# Nanobody substitutions against a RelE/ParE family toxin

The site on this type II toxin-antitoxin system RelE/ParE family toxin posed a problem of mixed chemistry. Its helices and strands placed leucine, isoleucine and valine beside arginine and glutamate, so a binder had to cover nonpolar surface without stranding the neighbouring charges. All structures and binding outcomes described here were computed, and none was measured in the laboratory.

Target sequence: MRLVITRAATRDLAEIEAFIARDSASAARRFVLKLLDACEGLVDQPRAYAEVGVQNLRKRPFDDYLIFYRLSETVEIVRILHAARDWVRLLDPATD

Starting nanobody (VHH): DVQLVESGGGLVQPGGSLRLSCAASGFTFSDYAMGWFRQAPGKEREFIGAITRNGKSAFYAVSEKGRFTISRDNSKNTLYLQMNSLRPEDTAVYYCAANRNILLILIQPLYWGQGTLVTVSS

Folding the sequences together gives this model.
Amino acid sequence: MRLVITRAATRDLAEIEAFIARDSASAARRFVLKLLDACEGLVDQPRAYAEVGVQNLRKRPFDDYLIFYRLSETVEIVRILHAARDWVRLLDPATD
Amino acid sequence: DVQLVESGGGLVQPGGSLRLSCAASGFTFSDYAMGWFRQAPGKEREFIGAITRNGKSAFYAVSEKGRFTISRDNSKNTLYLQMNSLRPEDTAVYYCAANRNILLILIQPLYWGQGTLVTVSS
Repeated sequence: MRLVITRAATRDLAEIEAFIARDSASAARRFVLKLLDACEGLVDQPRAYAEVGVQNLRKRPFDDYLIFYRLSETVEIVRILHAARDWVRLLDPATD
Repeated sequence: DVQLVESGGGLVQPGGSLRLSCAASGFTFSDYAMGWFRQAPGKEREFIGAITRNGKSAFYAVSEKGRFTISRDNSKNTLYLQMNSLRPEDTAVYYCAANRNILLILIQPLYWGQGTLVTVSS
């Protein structure tokens, strides 16, 4: 099963890395690498996590973040957002 | 000195296939994640995909549409890009890149190859 990442998710990863790096560059790197490991793990168990109910998305929690992905012939990493954000609005194309 | 040398580029008809190779030297290849990028004339360099150190997982750009496959052979210190169903829009210089992990490939590769030109034209 192919693992795909969107430009938006790549930007999300860079923003997460930059935010944590304000305190510690090494901690930021380690954390984002673990986020990516969690993304890779979706290939092995793509249906293990809850459906979001919009845009054919599922979400995997990881620490304070949610990995939003779409499952088809691929695992597509769509966004990676902090769980405390209003991610329902951020994912809704009608509000953007 | 670290060197990444791409090969396998050339002229190909639309719908055709090419396999690019990237020969690596000057570092322990299996300790590095690897990636493929391309740059069409007048455009920004574009991420194609990246593969983990052990080759078990690869991440692809959404725009790639499943026509390209990244693989590596750590016993030969070589990274591969299999390109199928080529289109004129795939005309670009293709670069391999290396860094310690997938994130660093996505953000800022440490080492770059010189590039190999792929021209897709009838």

Numbering ran sequentially along each chain, not by an antibody scheme, and residues belong to the nanobody unless marked as the target's. Each round was compared with the current lead, which was initially the starting design.

## Round 1: L106K

The L106K variant showed greatly reduced predicted binding. L106, in CDR3, had grazed target I5, T10, L13 and L36, whereas the lysine variant could not be placed reliably on the toxin. A charge was probably costly in such nonpolar surroundings. The starting design remained the current lead.

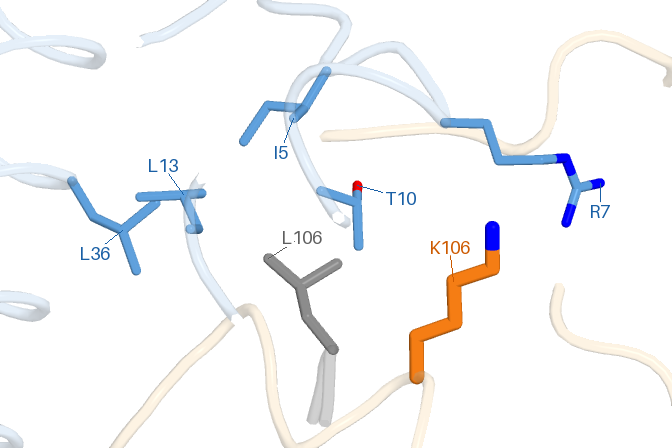
L106K is shown with the old side chain in gray, the new one in orange, and target I5, R7, T10, L13 and L36 in blue. In every panel, a dashed line is a polar contact in that particular model; the description keeps to bonds found in a majority of the models.

## Round 2: A58L+F59L

Modelling A58L+F59L suggested poorer binding, and the pair was dropped. In CDR2, A58 had only brushed target L3, while F59 had rested against target L3, I5, L36, C39 and E40, bridging a strand and a helix. The double variant had no dependable binding geometry. Losing the ring was a plausible cause, but this round could not separate the two substitutions.

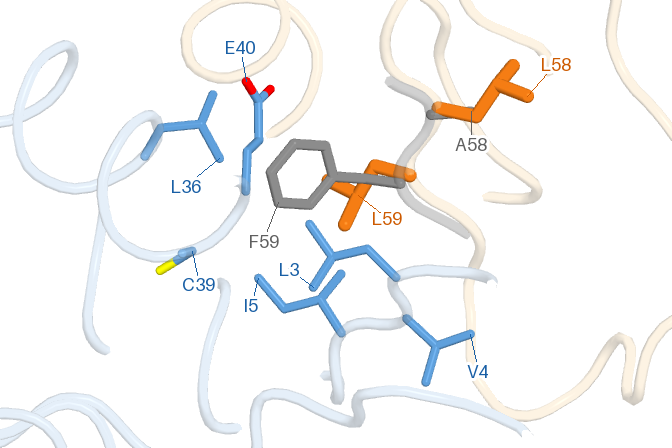
A58L+F59L is shown with target L3, V4, I5, L36, C39 and E40.

## Round 3: A58V

What A58V did to predicted binding was strengthen it, and this variant became the current lead. Valine, like alanine, made only marginal contact with target L3, so the contacts did not explain the gain. One possibility was that a β-branched residue, which favors an extended backbone, steadied the segment carrying F59.

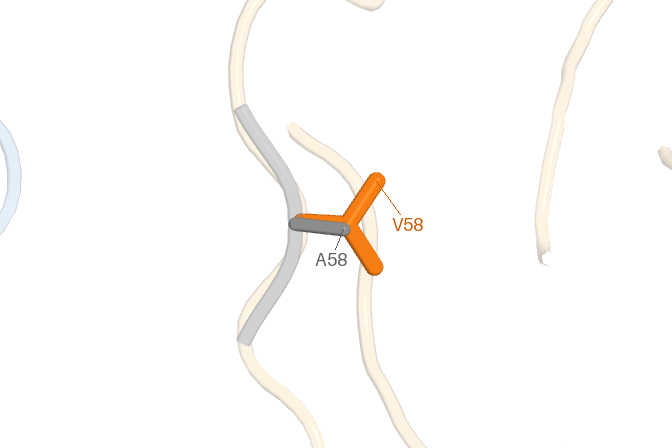
A58V is shown with no target residue close enough to be drawn.

## Round 4: L103V

The expected effect of L103V was much weaker binding, so leucine stayed. In the current lead, this CDR3 residue lay against target E17 and V32, but with valine the complex became uncertain. Valine is also nonpolar but one carbon shorter, which suggested that the position needed enough reach to meet the target's helices.

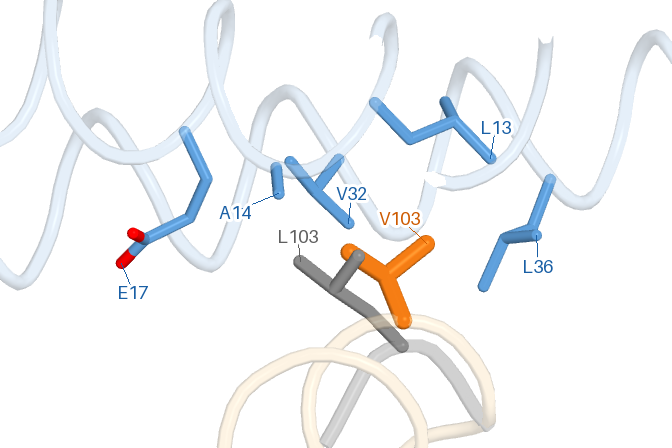
L103V is shown with target L13, A14, E17, V32 and L36.

## Round 5: F59I

The F59I variant showed a large loss of computed binding and was set aside. Isoleucine kept the contacts with target L3 and I5 and added target V4, all on the strand, but lost target L36, C39 and E40 on the helix. The smaller, branched side chain apparently could not span both elements as the phenyl ring had.

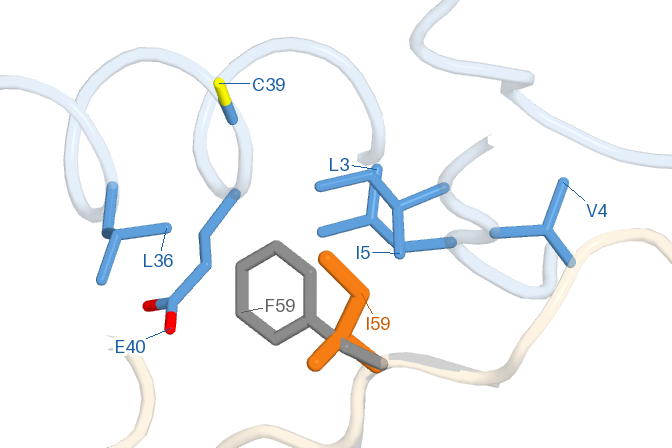
F59I is shown among target L3, V4, I5, L36, C39 and E40.

## Round 6: N54G

The prediction for N54G pointed to poorer binding, and asparagine was retained. Neither residue made a persistent target contact from this CDR2 position, leaving no direct explanation at the interface. Glycine may have made the loop more flexible and harder to hold in a binding conformation.

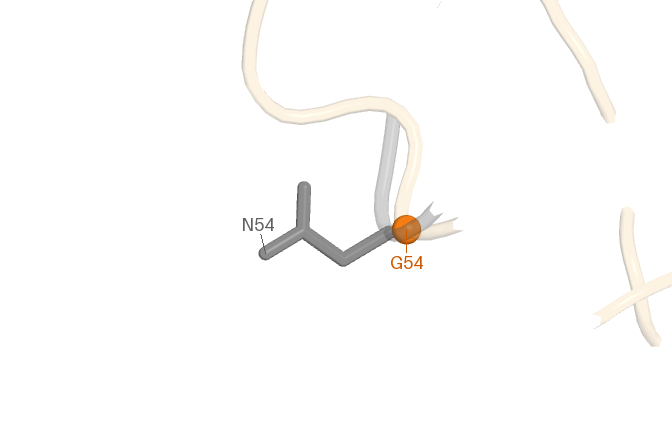
N54G is shown without target residues, none being near enough to draw.

## Round 7: L106Q

What L106Q did to modelled binding was weaken it sharply, leaving the current lead unchanged. There, L106 sat against target I5, while the glutamine variant found no well-defined placement. Glutamine is neutral, so polarity or altered shape seemed enough to disturb this contact even without the charge of lysine.

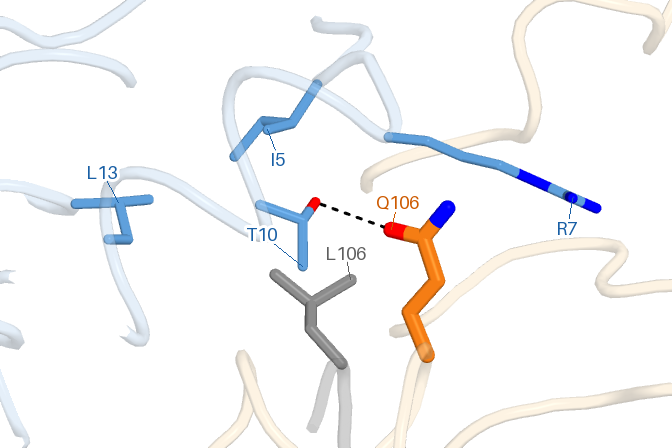
L106Q is shown beside target I5, R7, T10 and L13.

## Round 8: T52D+I107D

The predicted effect of T52D+I107D was that binding got far weaker, and neither substitution was kept. T52 in CDR2 had skimmed target E40, and I107 in CDR3 had leaned on target A14. The variant's own contacts could not be assigned reliably. D52 may have repelled the target glutamate, and D107 put a charge at a nonpolar contact, so either could have been responsible.

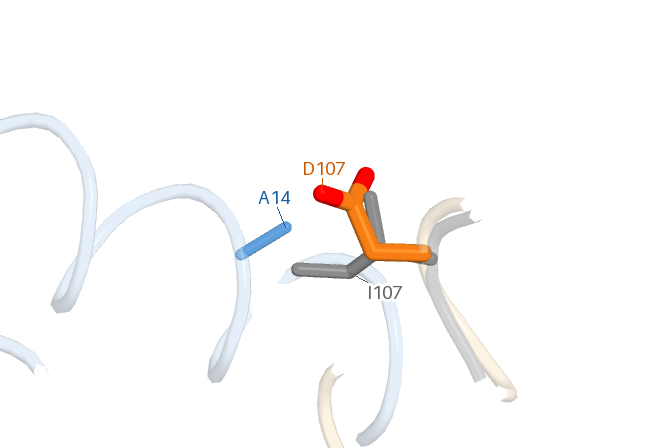
I107D is shown near target A14, with the variant laid onto the earlier design's pose.

## Round 9: F59L

The F59L variant showed much poorer predicted binding and was discarded. Made this time without A58L, the substitution replaced the ring's contacts with target L3, I5, L36, C39 and E40 with an unresolved interface. Together with the isoleucine result, this implied that hydrophobicity alone could not stand in for the size and flat shape of phenylalanine.

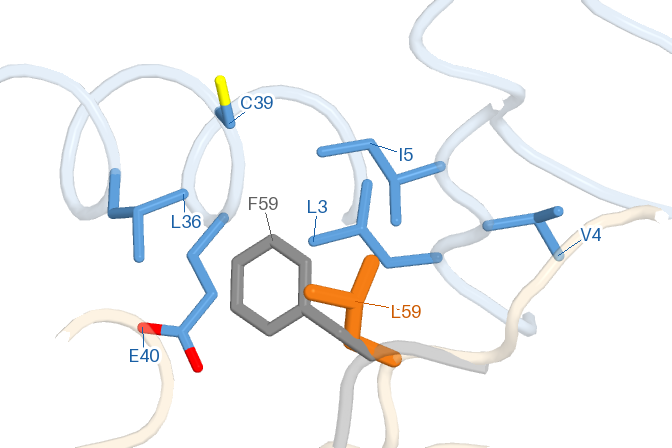
F59L is shown with target L3, V4, I5, L36, C39 and E40.

## Round 10: I102F

Modelling I102F suggested far poorer binding, so isoleucine stayed. I102 in CDR3 had pressed against target L36, and no convincing complex emerged with phenylalanine. Both side chains are nonpolar, which made shape the likelier problem: a rigid ring may not have fitted against this part of the helix.

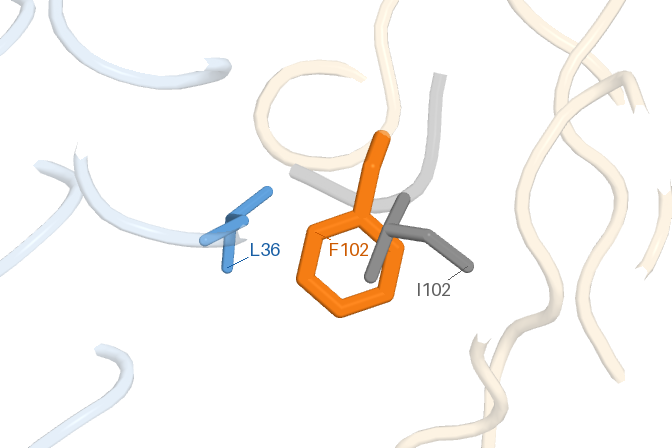
I102F is shown next to target L36.

## Round 11: L106Y

What L106Y did to computed binding was weaken it severely, and it was not carried forward. Leucine's contact with target I5 gave way to an uncertain arrangement of the two proteins. Tyrosine adds both bulk and a hydroxyl group. Taken with lysine and glutamine, it suggested a preference here for a medium-sized aliphatic side chain.

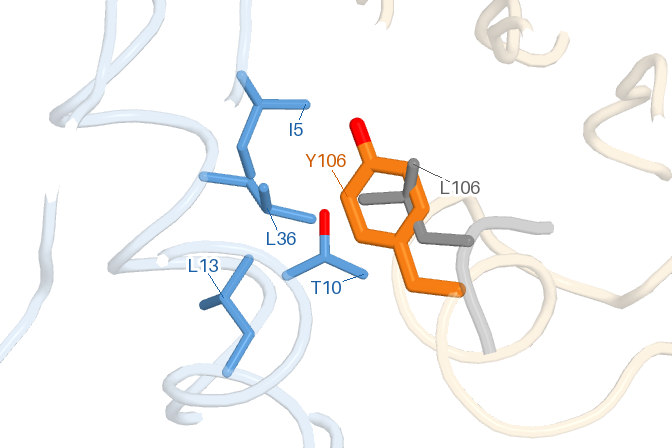
L106Y is shown with target I5, T10, L13 and L36.

## Round 12: N101H+L103T

The expected effect of N101H+L103T was much weaker binding, and the current lead stood. In CDR3, N101 had met target L33, and L103 had met target E17 and V32. The double variant could not be positioned with confidence. Threonine is as short as valine and more polar, which fitted the earlier loss at 103, although the larger histidine at 101 may also have contributed.

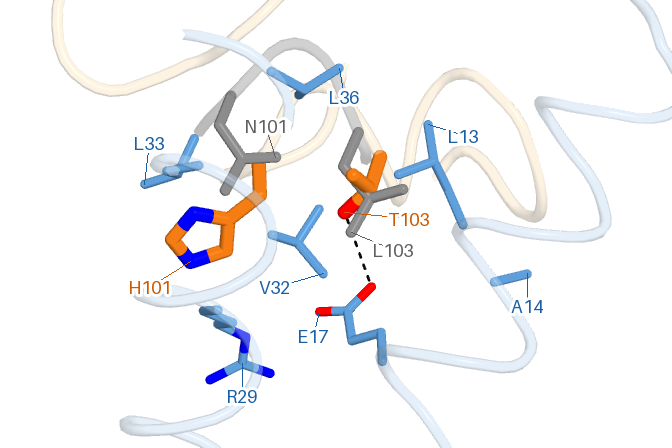
N101H+L103T is shown with target L13, A14, E17, R29, V32, L33 and L36.

## Round 13: N101F

The N101F variant showed a steep fall in predicted binding, so asparagine was kept. It had lain against target L33, whereas the phenylalanine variant gave no trustworthy interface. A nonpolar partner evidently did not guarantee room for a large nonpolar residue. Alternatively, the asparagine amide may have helped to shape CDR3.

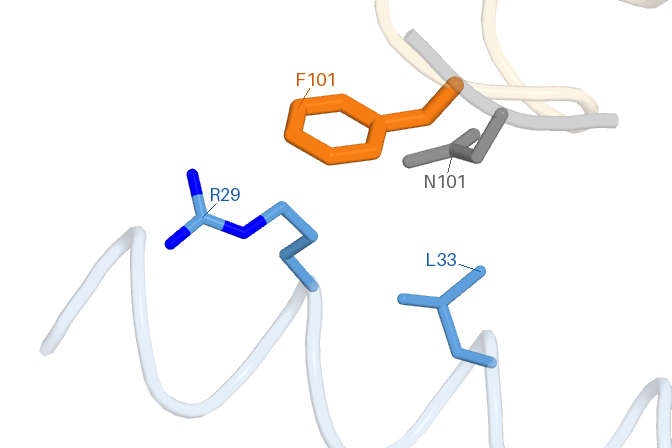
N101F is shown beside target R29 and L33.

## Round 14: L103F+I107L

The prediction for L103F+I107L indicated far better binding, and both substitutions joined A58V in the current lead. Where L103 had reached target E17 and V32, F103 also engaged target L13, A14 and R29. L107 only brushed target A14, against which I107 had sat firmly, and framework V62 lost its contact with target E76.

The ring plausibly filled more of the space between the target's helices, covering nonpolar side chains and the carbon stems of the charged ones. That made F103 the likelier source of the gain, but neither substitution was tested alone, so the credit belonged to the pair.

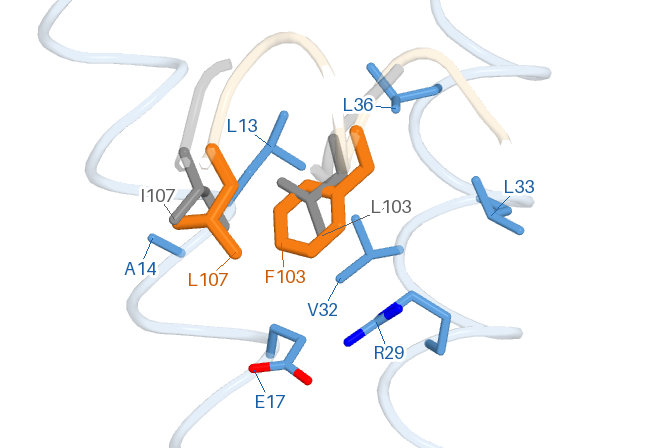
L103F+I107L is shown with target L13, A14, E17, R29, V32, L33 and L36.

## Round 15: F59M

What F59M did to predicted binding was weaken it greatly, and phenylalanine stayed. F59 had still linked target L3 and I5 with target L36, C39 and E40, but the methionine variant had no clear binding mode. Methionine offers length and flexibility, yet it probably could not reproduce the broad, rigid face of the ring.

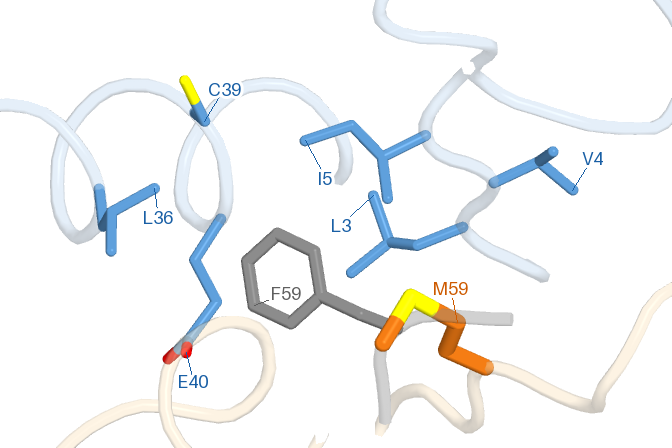
F59M is shown among target L3, V4, I5, L36, C39 and E40.

## Round 16: V58M

The computed effect of V58M was that binding got far weaker, so valine was retained. V58 had made only glancing contact with target L3, too little to explain why the methionine variant could not be placed reliably. As with A58V, an indirect effect on CDR2 was possible, with a compact side chain suiting the local structure better than a long one.

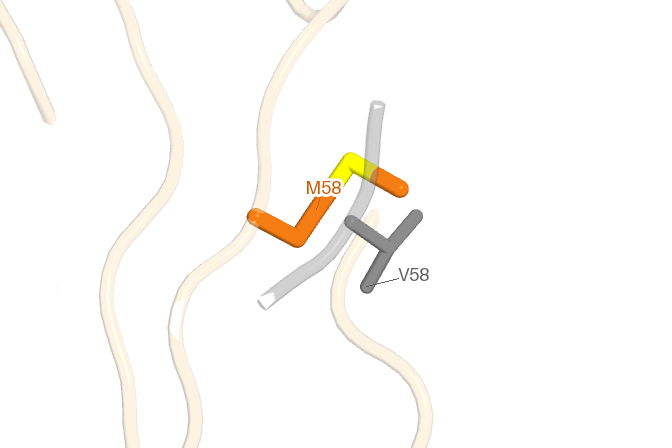
V58M is shown with no target residue within drawing distance.

## Round 17: F59N+L104Q

The F59N+L104Q variant showed greatly reduced binding in the prediction and was dropped. F59 had covered target L3, I5, L36, C39 and E40, while L104 in CDR3 had rested on target R29. With amides at both positions, the complex was poorly defined. The other results at 59 suggested that losing the ring could have sufficed, so the effect of L104Q remained unknown.

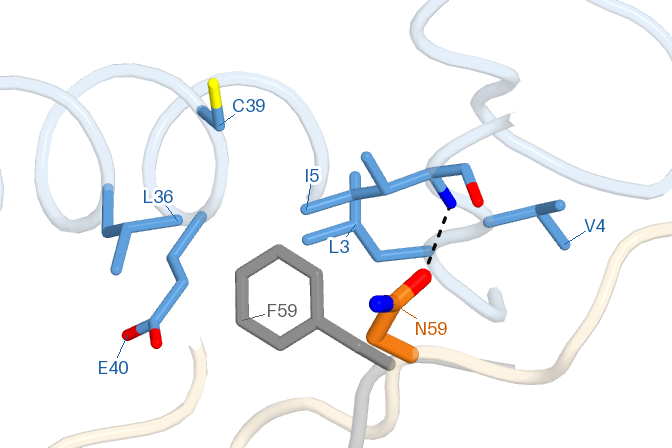
F59N is shown with target L3, V4, I5, L36, C39 and E40.

## A58V+L103F+I107L

The best design overall carried A58V+L103F+I107L. It ranked far above the start in predicted binding, and its interface was modelled with confidence.

Final sequence: DVQLVESGGGLVQPGGSLRLSCAASGFTFSDYAMGWFRQAPGKEREFIGAITRNGKSVFYAVSEKGRFTISRDNSKNTLYLQMNSLRPEDTAVYYCAANRNIFLILLQPLYWGQGTLVTVSS

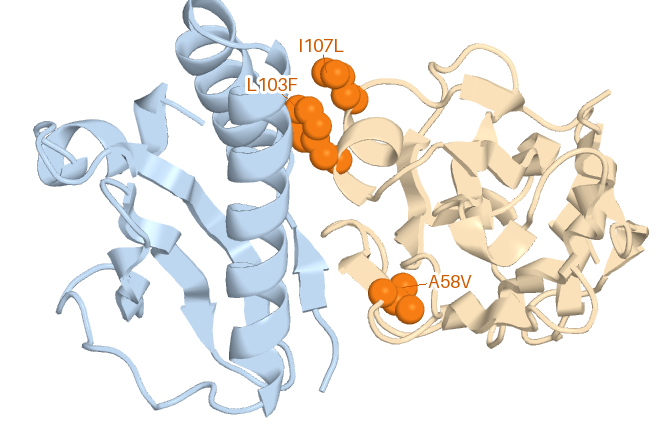
The whole final complex is shown with the target in pale blue, the nanobody in pale orange, and the side chains of A58V+L103F+I107L as orange spheres.

## What the predictions favored

The predictions favored an aromatic ring at each of two positions. F59 bridged the target's strand and helix, and isoleucine, leucine and methionine all fell far short of it. F103, introduced together with L107, spread across the target's helices. Around these rings, the preferred residues were aliphatic I102 against target L36, aliphatic L106 against target I5, and the small amide N101 against target L33. Valine at 58 and asparagine at 54 were also favored despite little or no direct contact.

Other contacts in the final model were never varied. Framework Y60 formed backbone hydrogen bonds with target L3 and I5, and V62 lay against target V4 and T6. Target R2 made a salt bridge with E64 and hydrogen bonds with Y60, T69 and the F68 backbone, while S57 hydrogen-bonded to target E40.

The changes to avoid, by these predictions, were removing the ring at 59, shortening 103, putting polar or charged residues at 106, and using methionine at 58 or glycine at 54. Aromatic bulk was no general remedy, since it fared badly at 101, 102 and 106. It was favored only where the modelled ring lay across neighbouring structural elements of the toxin.